# Mutating a nanobody against a Bacillota helix-turn-helix protein

The target is a helix-turn-helix protein from Bacillota, or possibly one domain of it.

Target sequence: MQTEFPERYITLGLKIAYYRKKAGMTQEVLAERIGKSVNFVGQVEGTGTVRGVSLETLFKIAQVLKIPPSKLLEDD

Starting nanobody, numbered sequentially rather than by an antibody scheme: QLQLVESGGGLVQAGGSLRLSCTASGSALLMGWFRQGPGKEREFVAVINTDTGSTYYVDSVKGRFTISRDNAKNTLYLQMNSLKSEDTAVYYCAARYFLRPTYQYWGKGTRVTVSS

Here is the predicted structure of the unmutated complex.
């Protein structure tokens, strides 16, 4: 994906992986619960790919991980 | 706390190659290179995930630049091939820990000038 904001997407992926692991959840389980493929979750989380995430999917991820969506986007 | 020192900058002719180094006083999850050209804002160039080895490059350098790391020496490299005048910039090494969404540690930069 071409983007003006690659570091933001990479950061988002790292945060999703962090909170997923904190919740004791595999990529497969997260993918199932948000209605996406394991490959999608892997591409979102991985540094080597920049995969777009819709707001709807972002909200679903936050809901499944039981965190506010702001935790995935905050700069600090 | 984490200190980053860049080296390897210089003057090079278009089409040439240059290798930048960044020695770190410790390790971090993400390490990368940024650059700031004359009159421009600092821009992202490349990043490596030190845990997985995965890399990402902006399109303008993809295929020409290679980021790598020597874990034993805590040294980050940027191999720059097929250099163009638009690559002229001060290059900065940067690092962040996992829980910080932005890069908190920056080197002072090393200047790369590409002449035509």
């Amino acid at each position: 994906m071409q983007t003006e904001f690659p570091e933001r997407y990479i950061t988002l992926g790292l945060k999703i992986a962090y909170y997923r692991k904190k919740a004791g959840m595999t990529q497969e389980v997260l993918a199932e619960r948000i209605g996406k493929s394991v490959n999608f979750v892997g591409q979102v989380e991985g540094t080597g790919t920049v995969r777009g995430v819709s707001l709807e999917t972002l909200f679903k991820i936050a809901q499944v991980l039981k965190i506010p969506p702001s935790k995935l986007l905050e700069d600090d | 706390q984490l200190q980053l020192v860049e080296s390897g900058g210089g003057l090079v002719q278009a089409g040439g190659s240059l290798r930048l180094s960044c020695t770190a006083s410790g390790s971090a999850l993400l390490m990368g290179w940024f650059r700031q050209g004359p009159g421009k804002e600092r821009e992202f160039v490349a990043v490596i995930n030190t845990d997985t080895g995965s890399t990402y490059y902006v399109d303008s350098v993809k295929g020409r630049f290679t980021i790598s790391r020597d874990n034993a020496k805590n040294t980050l490299y940027l191999q720059m091939n097929s250099l163009k005048s638009e690559d002229t910039a001060v290059y900065y090494c940067a690092a962040r820990y996992f829980l910080r969404p932005t890069y908190q540690y920056w080197g002072k930069g090393t200047r790369v000038t590409v002449s035509s």

All structures and effects on binding described here are computed, not measured.

## Step 1: T55A and P101V

Binder T55, in the CDR2 loop, grazes target T47 and G48, while P101, in CDR3, rests against the target's terminal D75 and D76. With T55A and P101V, predicted affinity increases. A55 remains peripheral, whereas V101 meets target R8, T11 and D75. Replacing proline may free the loop, although neither mutation is tested alone. Both enter the best design so far, on which each new step builds.

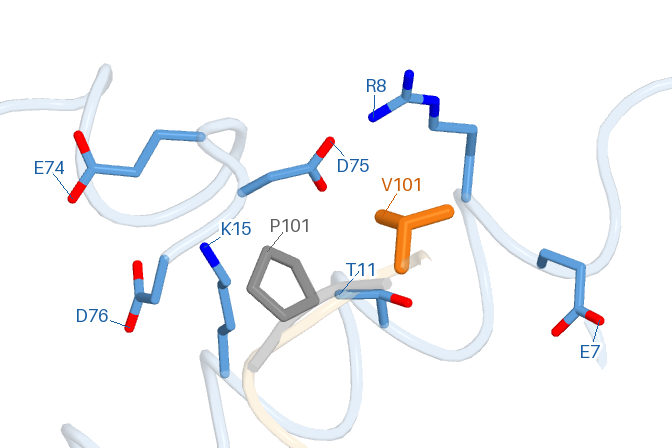
P101V near target R8, T11 and D75, with the old side chain gray, the new one orange and target residues blue. Here and below, any dashes link polar atoms that lie close in one sampled model; the description keeps to bonds found in a majority of the models.

## Step 2: F98N

F98N removes a CDR3 ring that lies against the target's helical residues L14 and Y18. The mutation is predicted to be tolerated, with essentially no change, and is not adopted. N98 has no stable partner, but binder L99 now reaches target L14, which may compensate.

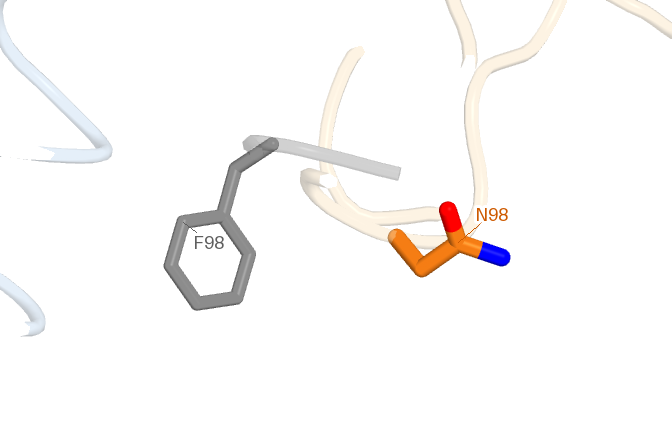
F98N, with the old binder overlaid on the new pose and no target residue near enough to draw.

## Step 3: Y56K and R100Y

Binder Y56, at the end of CDR2, covers target P6, I10 and V50, and R100 in CDR3 contacts target D76. Computed binding goes down with Y56K and R100Y, and the pair is dropped. The variant cannot be placed reliably, but a charged lysine is plausibly a poor substitute for a ring on this nonpolar patch.

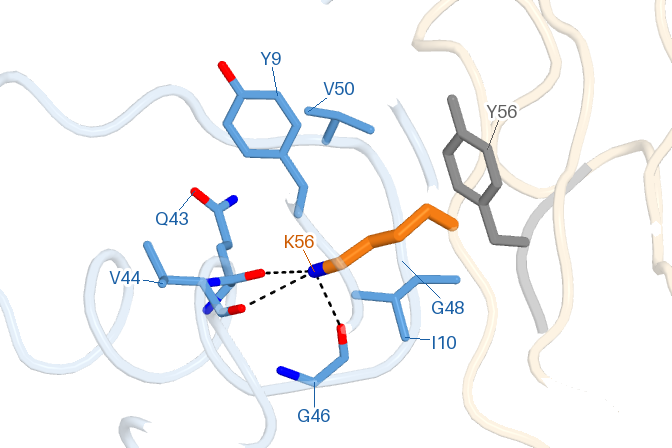
Y56K, with target residues including Y9, I10 and V50.

## Step 4: S54T, L99Y and R100H

S54T alters a CDR2 contact with target T47. L99Y enlarges a leucine lying against target K15, Y18 and D76, and R100H replaces another neighbor of D76. Predicted affinity is lower, so none is kept. With the pose uncertain, crowding by the tyrosine is only one possible cause.

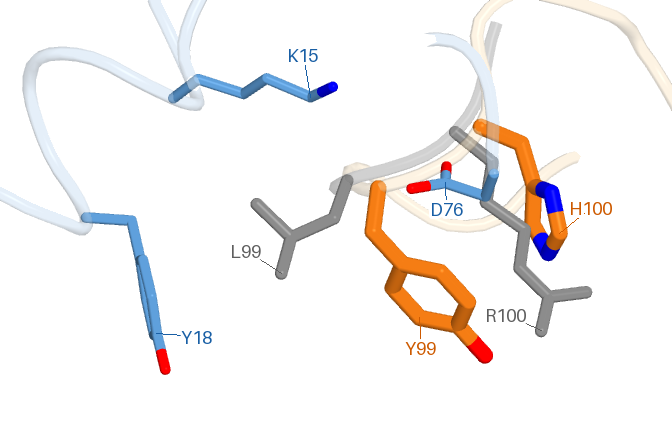
L99Y and R100H beside target K15, Y18 and D76.

## Step 5: F98N, R100N and T102R

In CDR3, F98 touches target L14 and Y18, R100 touches target D76, and T102 has no regular partner. Together, F98N, R100N and T102R are predicted to be advantageous, and all are kept. N100 stays against D76, while binder L99 gains target L14 and binder V101 gains target E7. Neither N98 nor R102 makes a lasting contact, so the benefit may come through loop shape. F98N alone is neutral, which points to the other two mutations or to the combination.

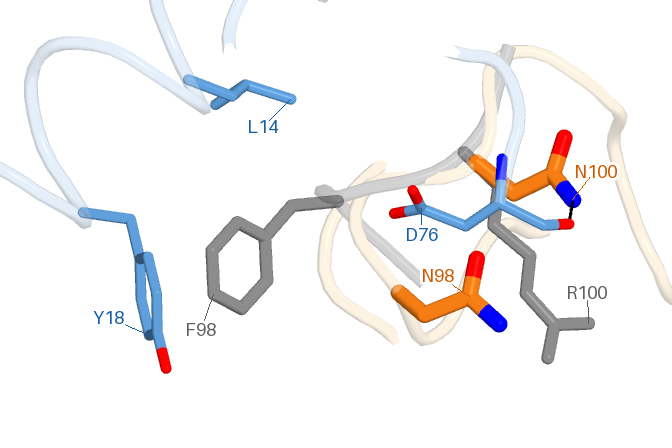
R100N and F98N with target L14, Y18 and D76.

## Step 6: Y56W, L99Q and R102Q

Y56W enlarges the binder's ring over target P6, I10 and V50. L99Q puts an amide where leucine meets target L14, K15 and Y18, and R102Q neutralizes an unengaged arginine. A large predicted loss follows, and the set is discarded. No dependable pose emerges, though excess bulk at 56 or lost nonpolar contact at 99 could contribute.

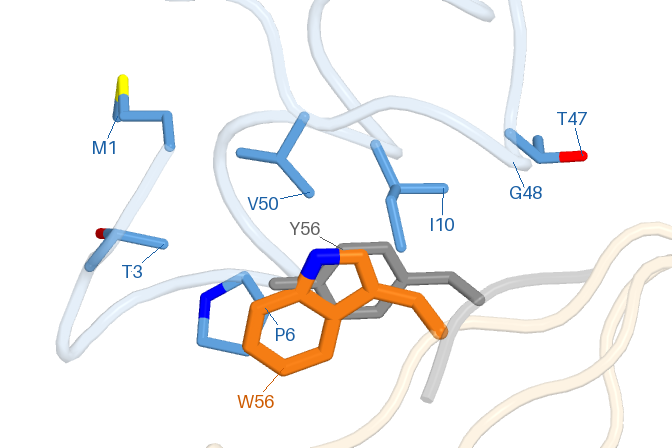
Y56W among target residues including P6, I10 and V50.

## Step 7: Y56L and L99D

Y56L takes the binder's ring off target P6, I10 and V50, and L99D introduces an acid where leucine meets target L14, K15 and Y18. Predicted affinity decreases sharply, and neither is retained. The geometry is unresolved, but leucine may cover the first patch poorly, and aspartate would be costly to bury in the second.

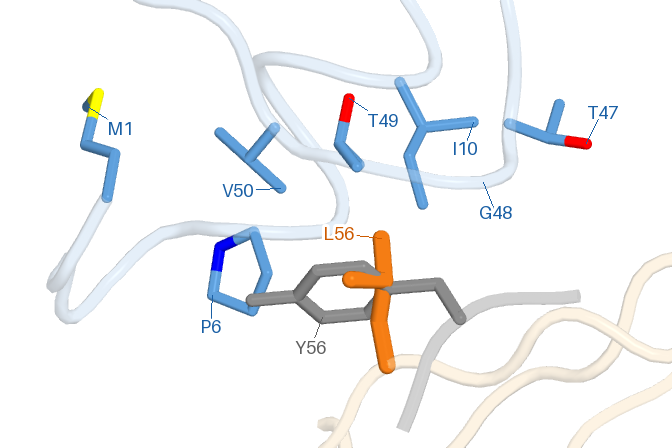
Y56L with target P6, I10, V50 and their neighbors.

## Step 8: Y103H

Y103H changes a CDR3 tyrosine that only brushes target E7. Predicted affinity is much higher, and this becomes the best design so far.

H103 itself merely skims target D75, but the surrounding interface rearranges. Binder V101 now lies on target L14, K15 and Y18, as L99 leaves L14. Binder R102 engages target K71 and the E74–D76 tail, and N100 hydrogen-bonds to D76. Binder R96 trades its hydrogen bond to target T11 for packing against T11 and L14, and framework V47 reaches target I10. The smaller ring probably acts indirectly, allowing CDR3 to settle differently.

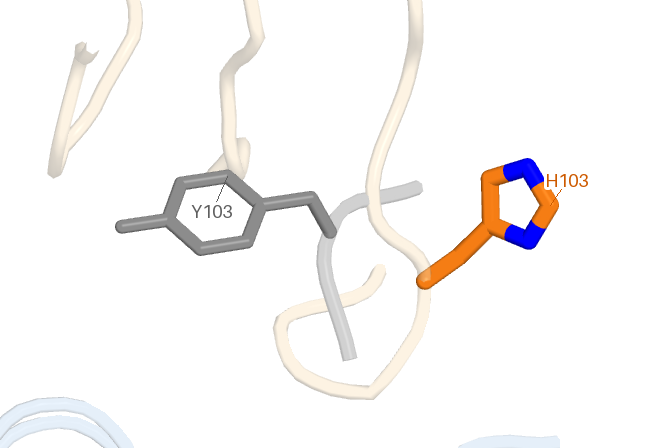
Y103H, with the old binder overlaid on the new pose and no target residue within drawing distance.

## Step 9: L29D

L29D places an acid in CDR1, where leucine lightly touches target L14. The mutation is predicted to be highly damaging and is rejected. D29 finds no steady partner, binder V47 loses target I10, and binder R96 leaves target L14 to bond with E7 and T11. A charge beside this hydrophobic surface may shift the whole binder, even though the original contact is slight.

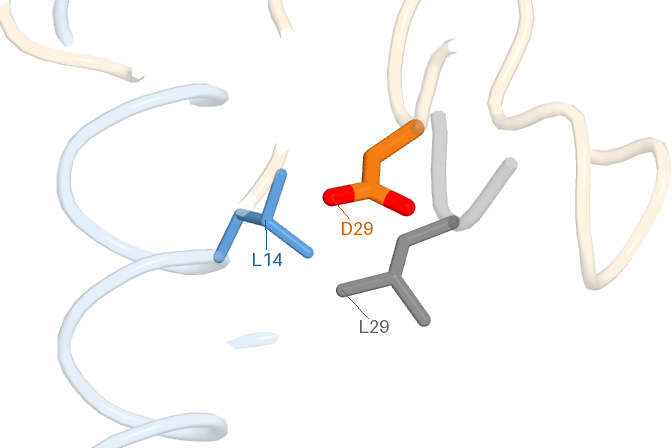
L29D beside target L14.

## Step 10: L29D, N98P and N100R

Binder L29 and N98 graze target L14 and Y18, respectively, and N100 hydrogen-bonds to target D76. With L29D, N98P and N100R, computed binding goes down steeply, so the design is unchanged. P98 lies against target T11, L14 and K15, with a backbone hydrogen bond to K15, but R100 loses D76 and D29 stays marginal. Given its effect alone, L29D could account for the loss.

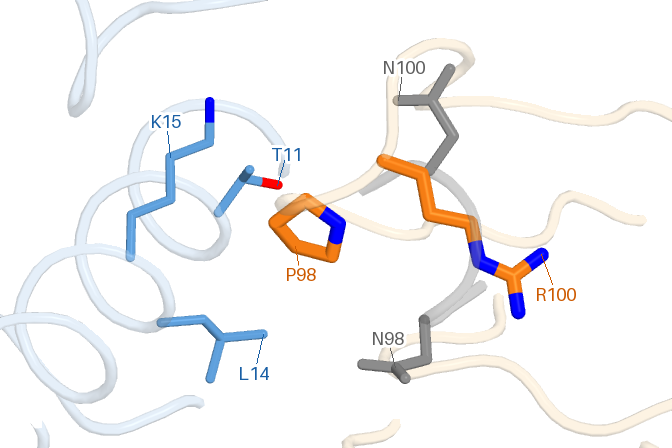
N98P and N100R with target T11, L14 and K15, the old binder overlaid on the new pose.

## Step 11: V47Y, N100R and Q104E

V47Y enlarges the framework residue on target I10, N100R replaces the hydrogen-bond partner of target D76, and Q104E acidifies a CDR3 residue that skims target E7. Predicted affinity is far lower, and the set is dropped. Without a trustworthy pose, crowding at I10 and repulsion from E7 remain conjectures.

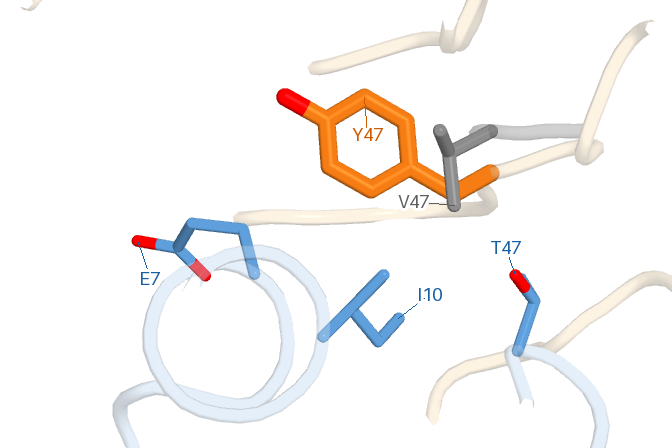
V47Y near target E7, I10 and T47.

## Step 12: R96H and V101Y

R96, at the base of CDR3, lies across target T11 and L14 and forms a salt bridge with D75, despite the nearby positive K15. Binder V101 covers target L14, K15 and Y18. R96H with V101Y brings a large predicted loss and is not kept. H96 hydrogen-bonds to target E7, while Y101 only grazes target D76, suggesting that the loop has lost its seat on the helix.

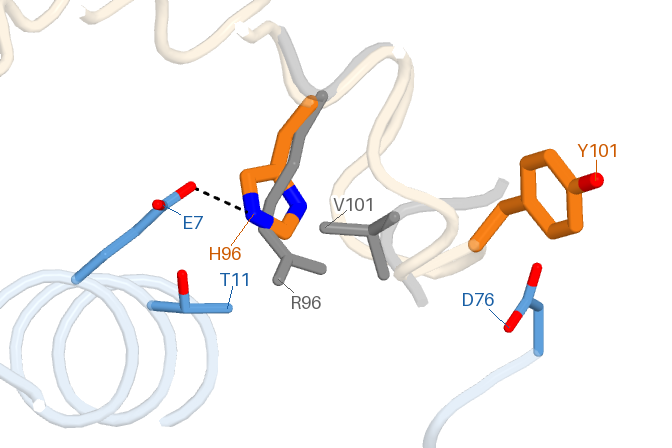
R96H and V101Y with target E7, T11 and D76, the old binder overlaid on the new pose.

## Step 13: V47A, S54D and V101T

V47A trims the binder's contact with target I10, and S54D adds charge at the fringe of target T47 and G48. V101T introduces a hydroxyl against target L14, K15 and Y18. Predicted affinity decreases greatly, and all three are set aside. The binder's placement is uncertain, but weakening two hydrophobic contacts at once is a plausible cause.

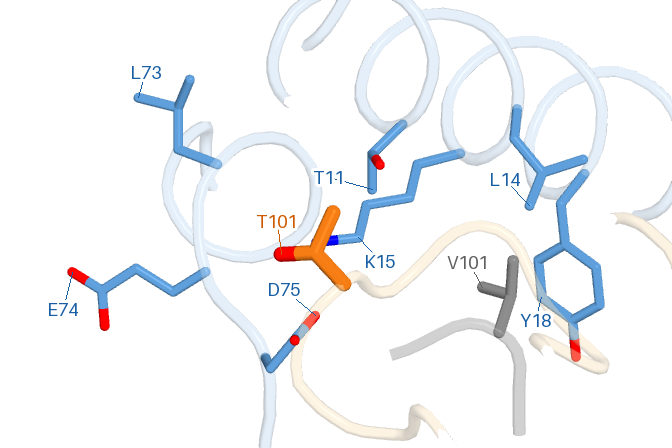
V101T overlaid on the earlier design's pose, with target residues including L14, K15 and Y18.

## Step 14: Y56H and N98F

Binder Y56 now spans target P6, I10, T49 and V50, while N98 hardly reaches target Y18. Y56H and N98F are jointly predicted to be very damaging and are rejected. No clear pose is found. Since earlier designs accommodate F98, suspicion falls more on the smaller, more polar histidine, although its effect is not isolated.

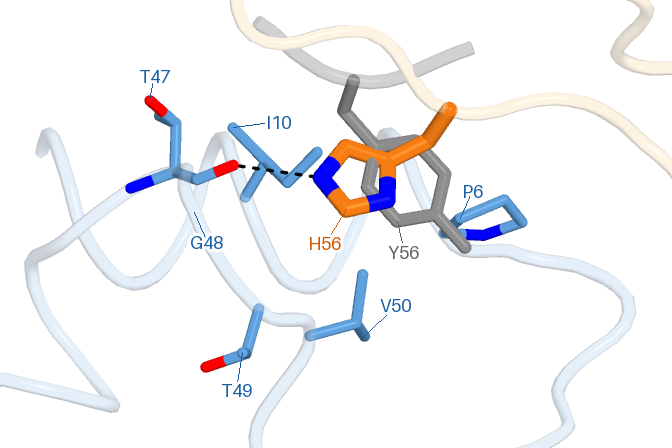
Y56H with target P6, I10 and the T47–V50 loop.

## Step 15: N49F, Y56K and R96G

N49F removes a CDR2 hydrogen bond to target T47, and Y56K replaces the ring on target P6, I10, T49 and V50. R96G deletes the side chain contacting target T11, L14 and D75. Computed binding drops markedly, and none carries forward. The complex is too uncertain to apportion the loss among these three disrupted contacts.

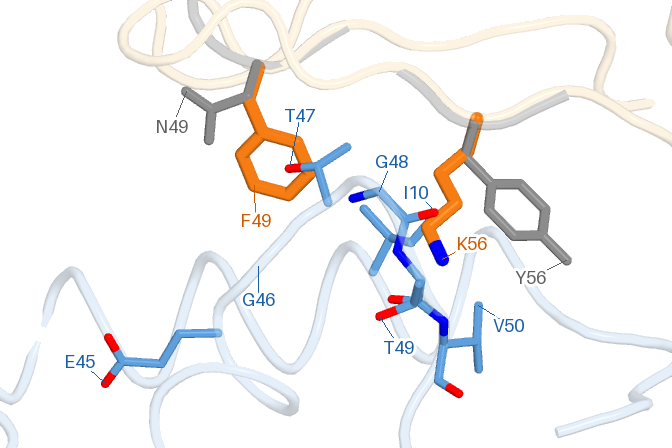
Y56K and N49F overlaid on the earlier design's pose, near target I10 and E45–V50.

## Step 16: N49S, N100R and R102S

Binder N49 and N100 hydrogen-bond to target T47 and D76, respectively. Binder R102 bonds to the backbone of target K71 and E74 and forms a salt bridge with D76. Predicted affinity is much lower with N49S, N100R and R102S, which are discarded. S49 touches T47 without the hydrogen bond, R100 moves to target Y18, and S102 keeps only a backbone-to-backbone bond with D76. The missing polar interactions probably explain the loss.

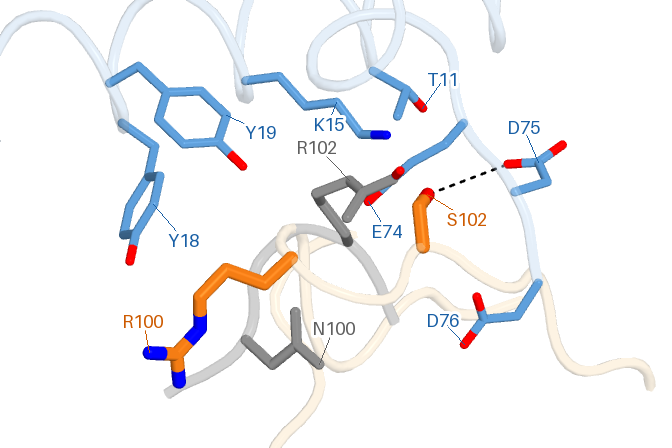
R102S and N100R, with target residues including Y18 and E74–D76.

## Step 17: N49R and V101I

N49R lengthens and charges the binder residue bonded to target T47, while V101I adds a carbon against target L14, K15 and Y18. The predicted loss is large, and neither is adopted. R49 reaches target L14 and the E45 backbone, and I101 moves to target E7, R8 and D75. Framework contacts with target E7 and I10 disappear, suggesting that the added bulk forces a different orientation.

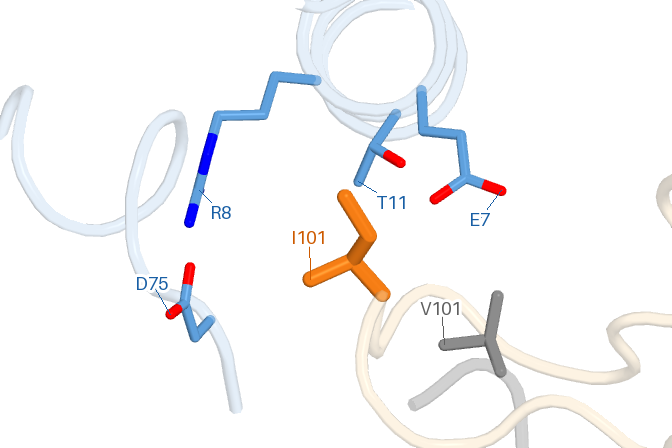
V101I with target E7, R8, T11 and D75, the old binder overlaid on the new pose.

## Step 18: L30N, R102H and Q104H

L30N makes a CDR1 contact with target I10 and L14 polar. R102H shortens the residue holding target K71 and the acidic tail, and Q104H alters a glancing contact with target E7. Predicted affinity decreases steeply, so the set is dropped. No reliable structure is available, but lost hydrophobic cover or a lost salt bridge could be responsible.

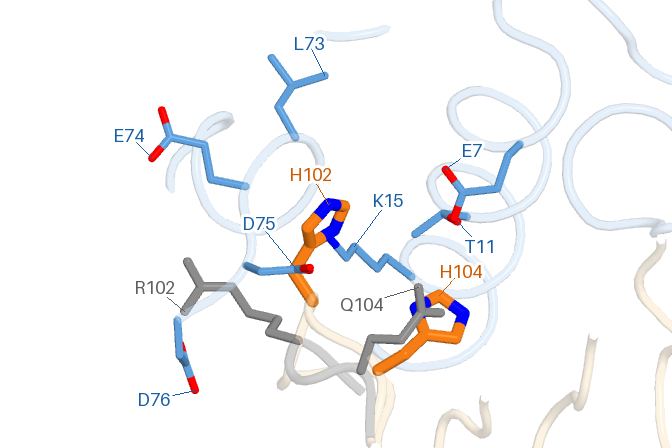
R102H and Q104H overlaid on the earlier design's pose, with target residues including E7 and E74–D76.

## Step 19: R96I, V101M and R102N

Binder R96 and V101 together cover target T11, L14, K15 and Y18, while R96 and R102 pair with target D75 and D76, respectively. With R96I, V101M and R102N, computed binding goes far down, and the variant is rejected. I96 shifts to target E7, M101 just brushes D76, and N102 retains only the backbone bond to D76. Removing both positive charges probably loosens CDR3 from the acidic tail, though methionine may contribute.

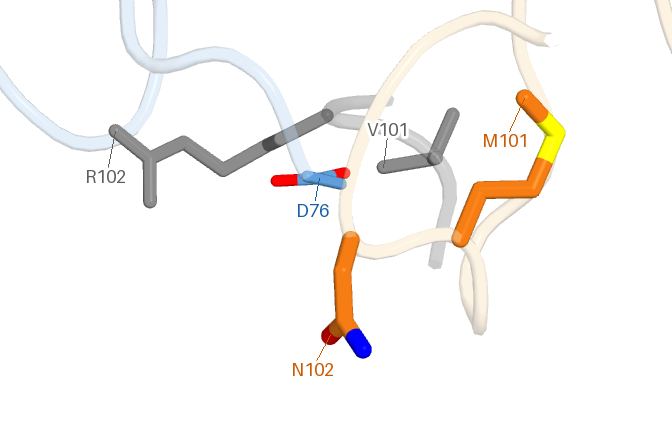
R102N and V101M near target D76, the old binder overlaid on the new pose.

## What the target wants from a binder

The best design overall comes from step 8. It carries T55A, F98N, R100N, P101V, T102R and Y103H, and its predicted affinity is far higher than that of the starting nanobody, with a confidently modelled interface.

Final sequence: QLQLVESGGGLVQAGGSLRLSCTASGSALLMGWFRQGPGKEREFVAVINTDTGSAYYVDSVKGRFTISRDNAKNTLYLQMNSLKSEDTAVYYCAARYNLNVRHQYWGKGTRVTVSS

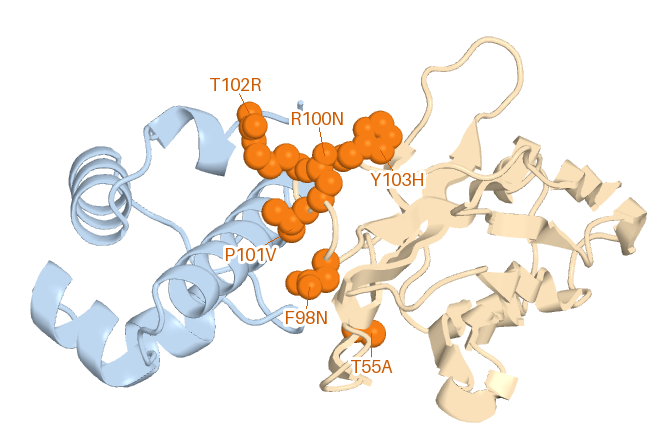
The final complex, with the target pale blue, the binder pale orange and side chains that differ from the start as orange spheres.

The predictions favor nonpolar cover along the target helix from P6 to Y18. Binder L30 and V47 meet target I10, a compact V101 sits on target L14, K15 and Y18, and framework F34 and F44 cover the end around target P6 and E7. Binder Y56 bridges the helix and the target's T47–V50 loop, where binder N49 adds a hydrogen bond.

At the target's acidic tail, they favor positive charge and hydrogen-bond donors: binder R96 for D75, and binder N100 and R102 for D76. Histidine is preferred to tyrosine at binder position 103, apparently because it supports this arrangement.

The predictions argue against an acid at binder position 29. Every variant replacing binder L30, V47, N49, Y56 or R96 also loses predicted affinity, as does every replacement of N100, V101 or R102. Those mutations all come in combinations, so the evidence favors preserving this network of contacts without establishing how much each residue contributes.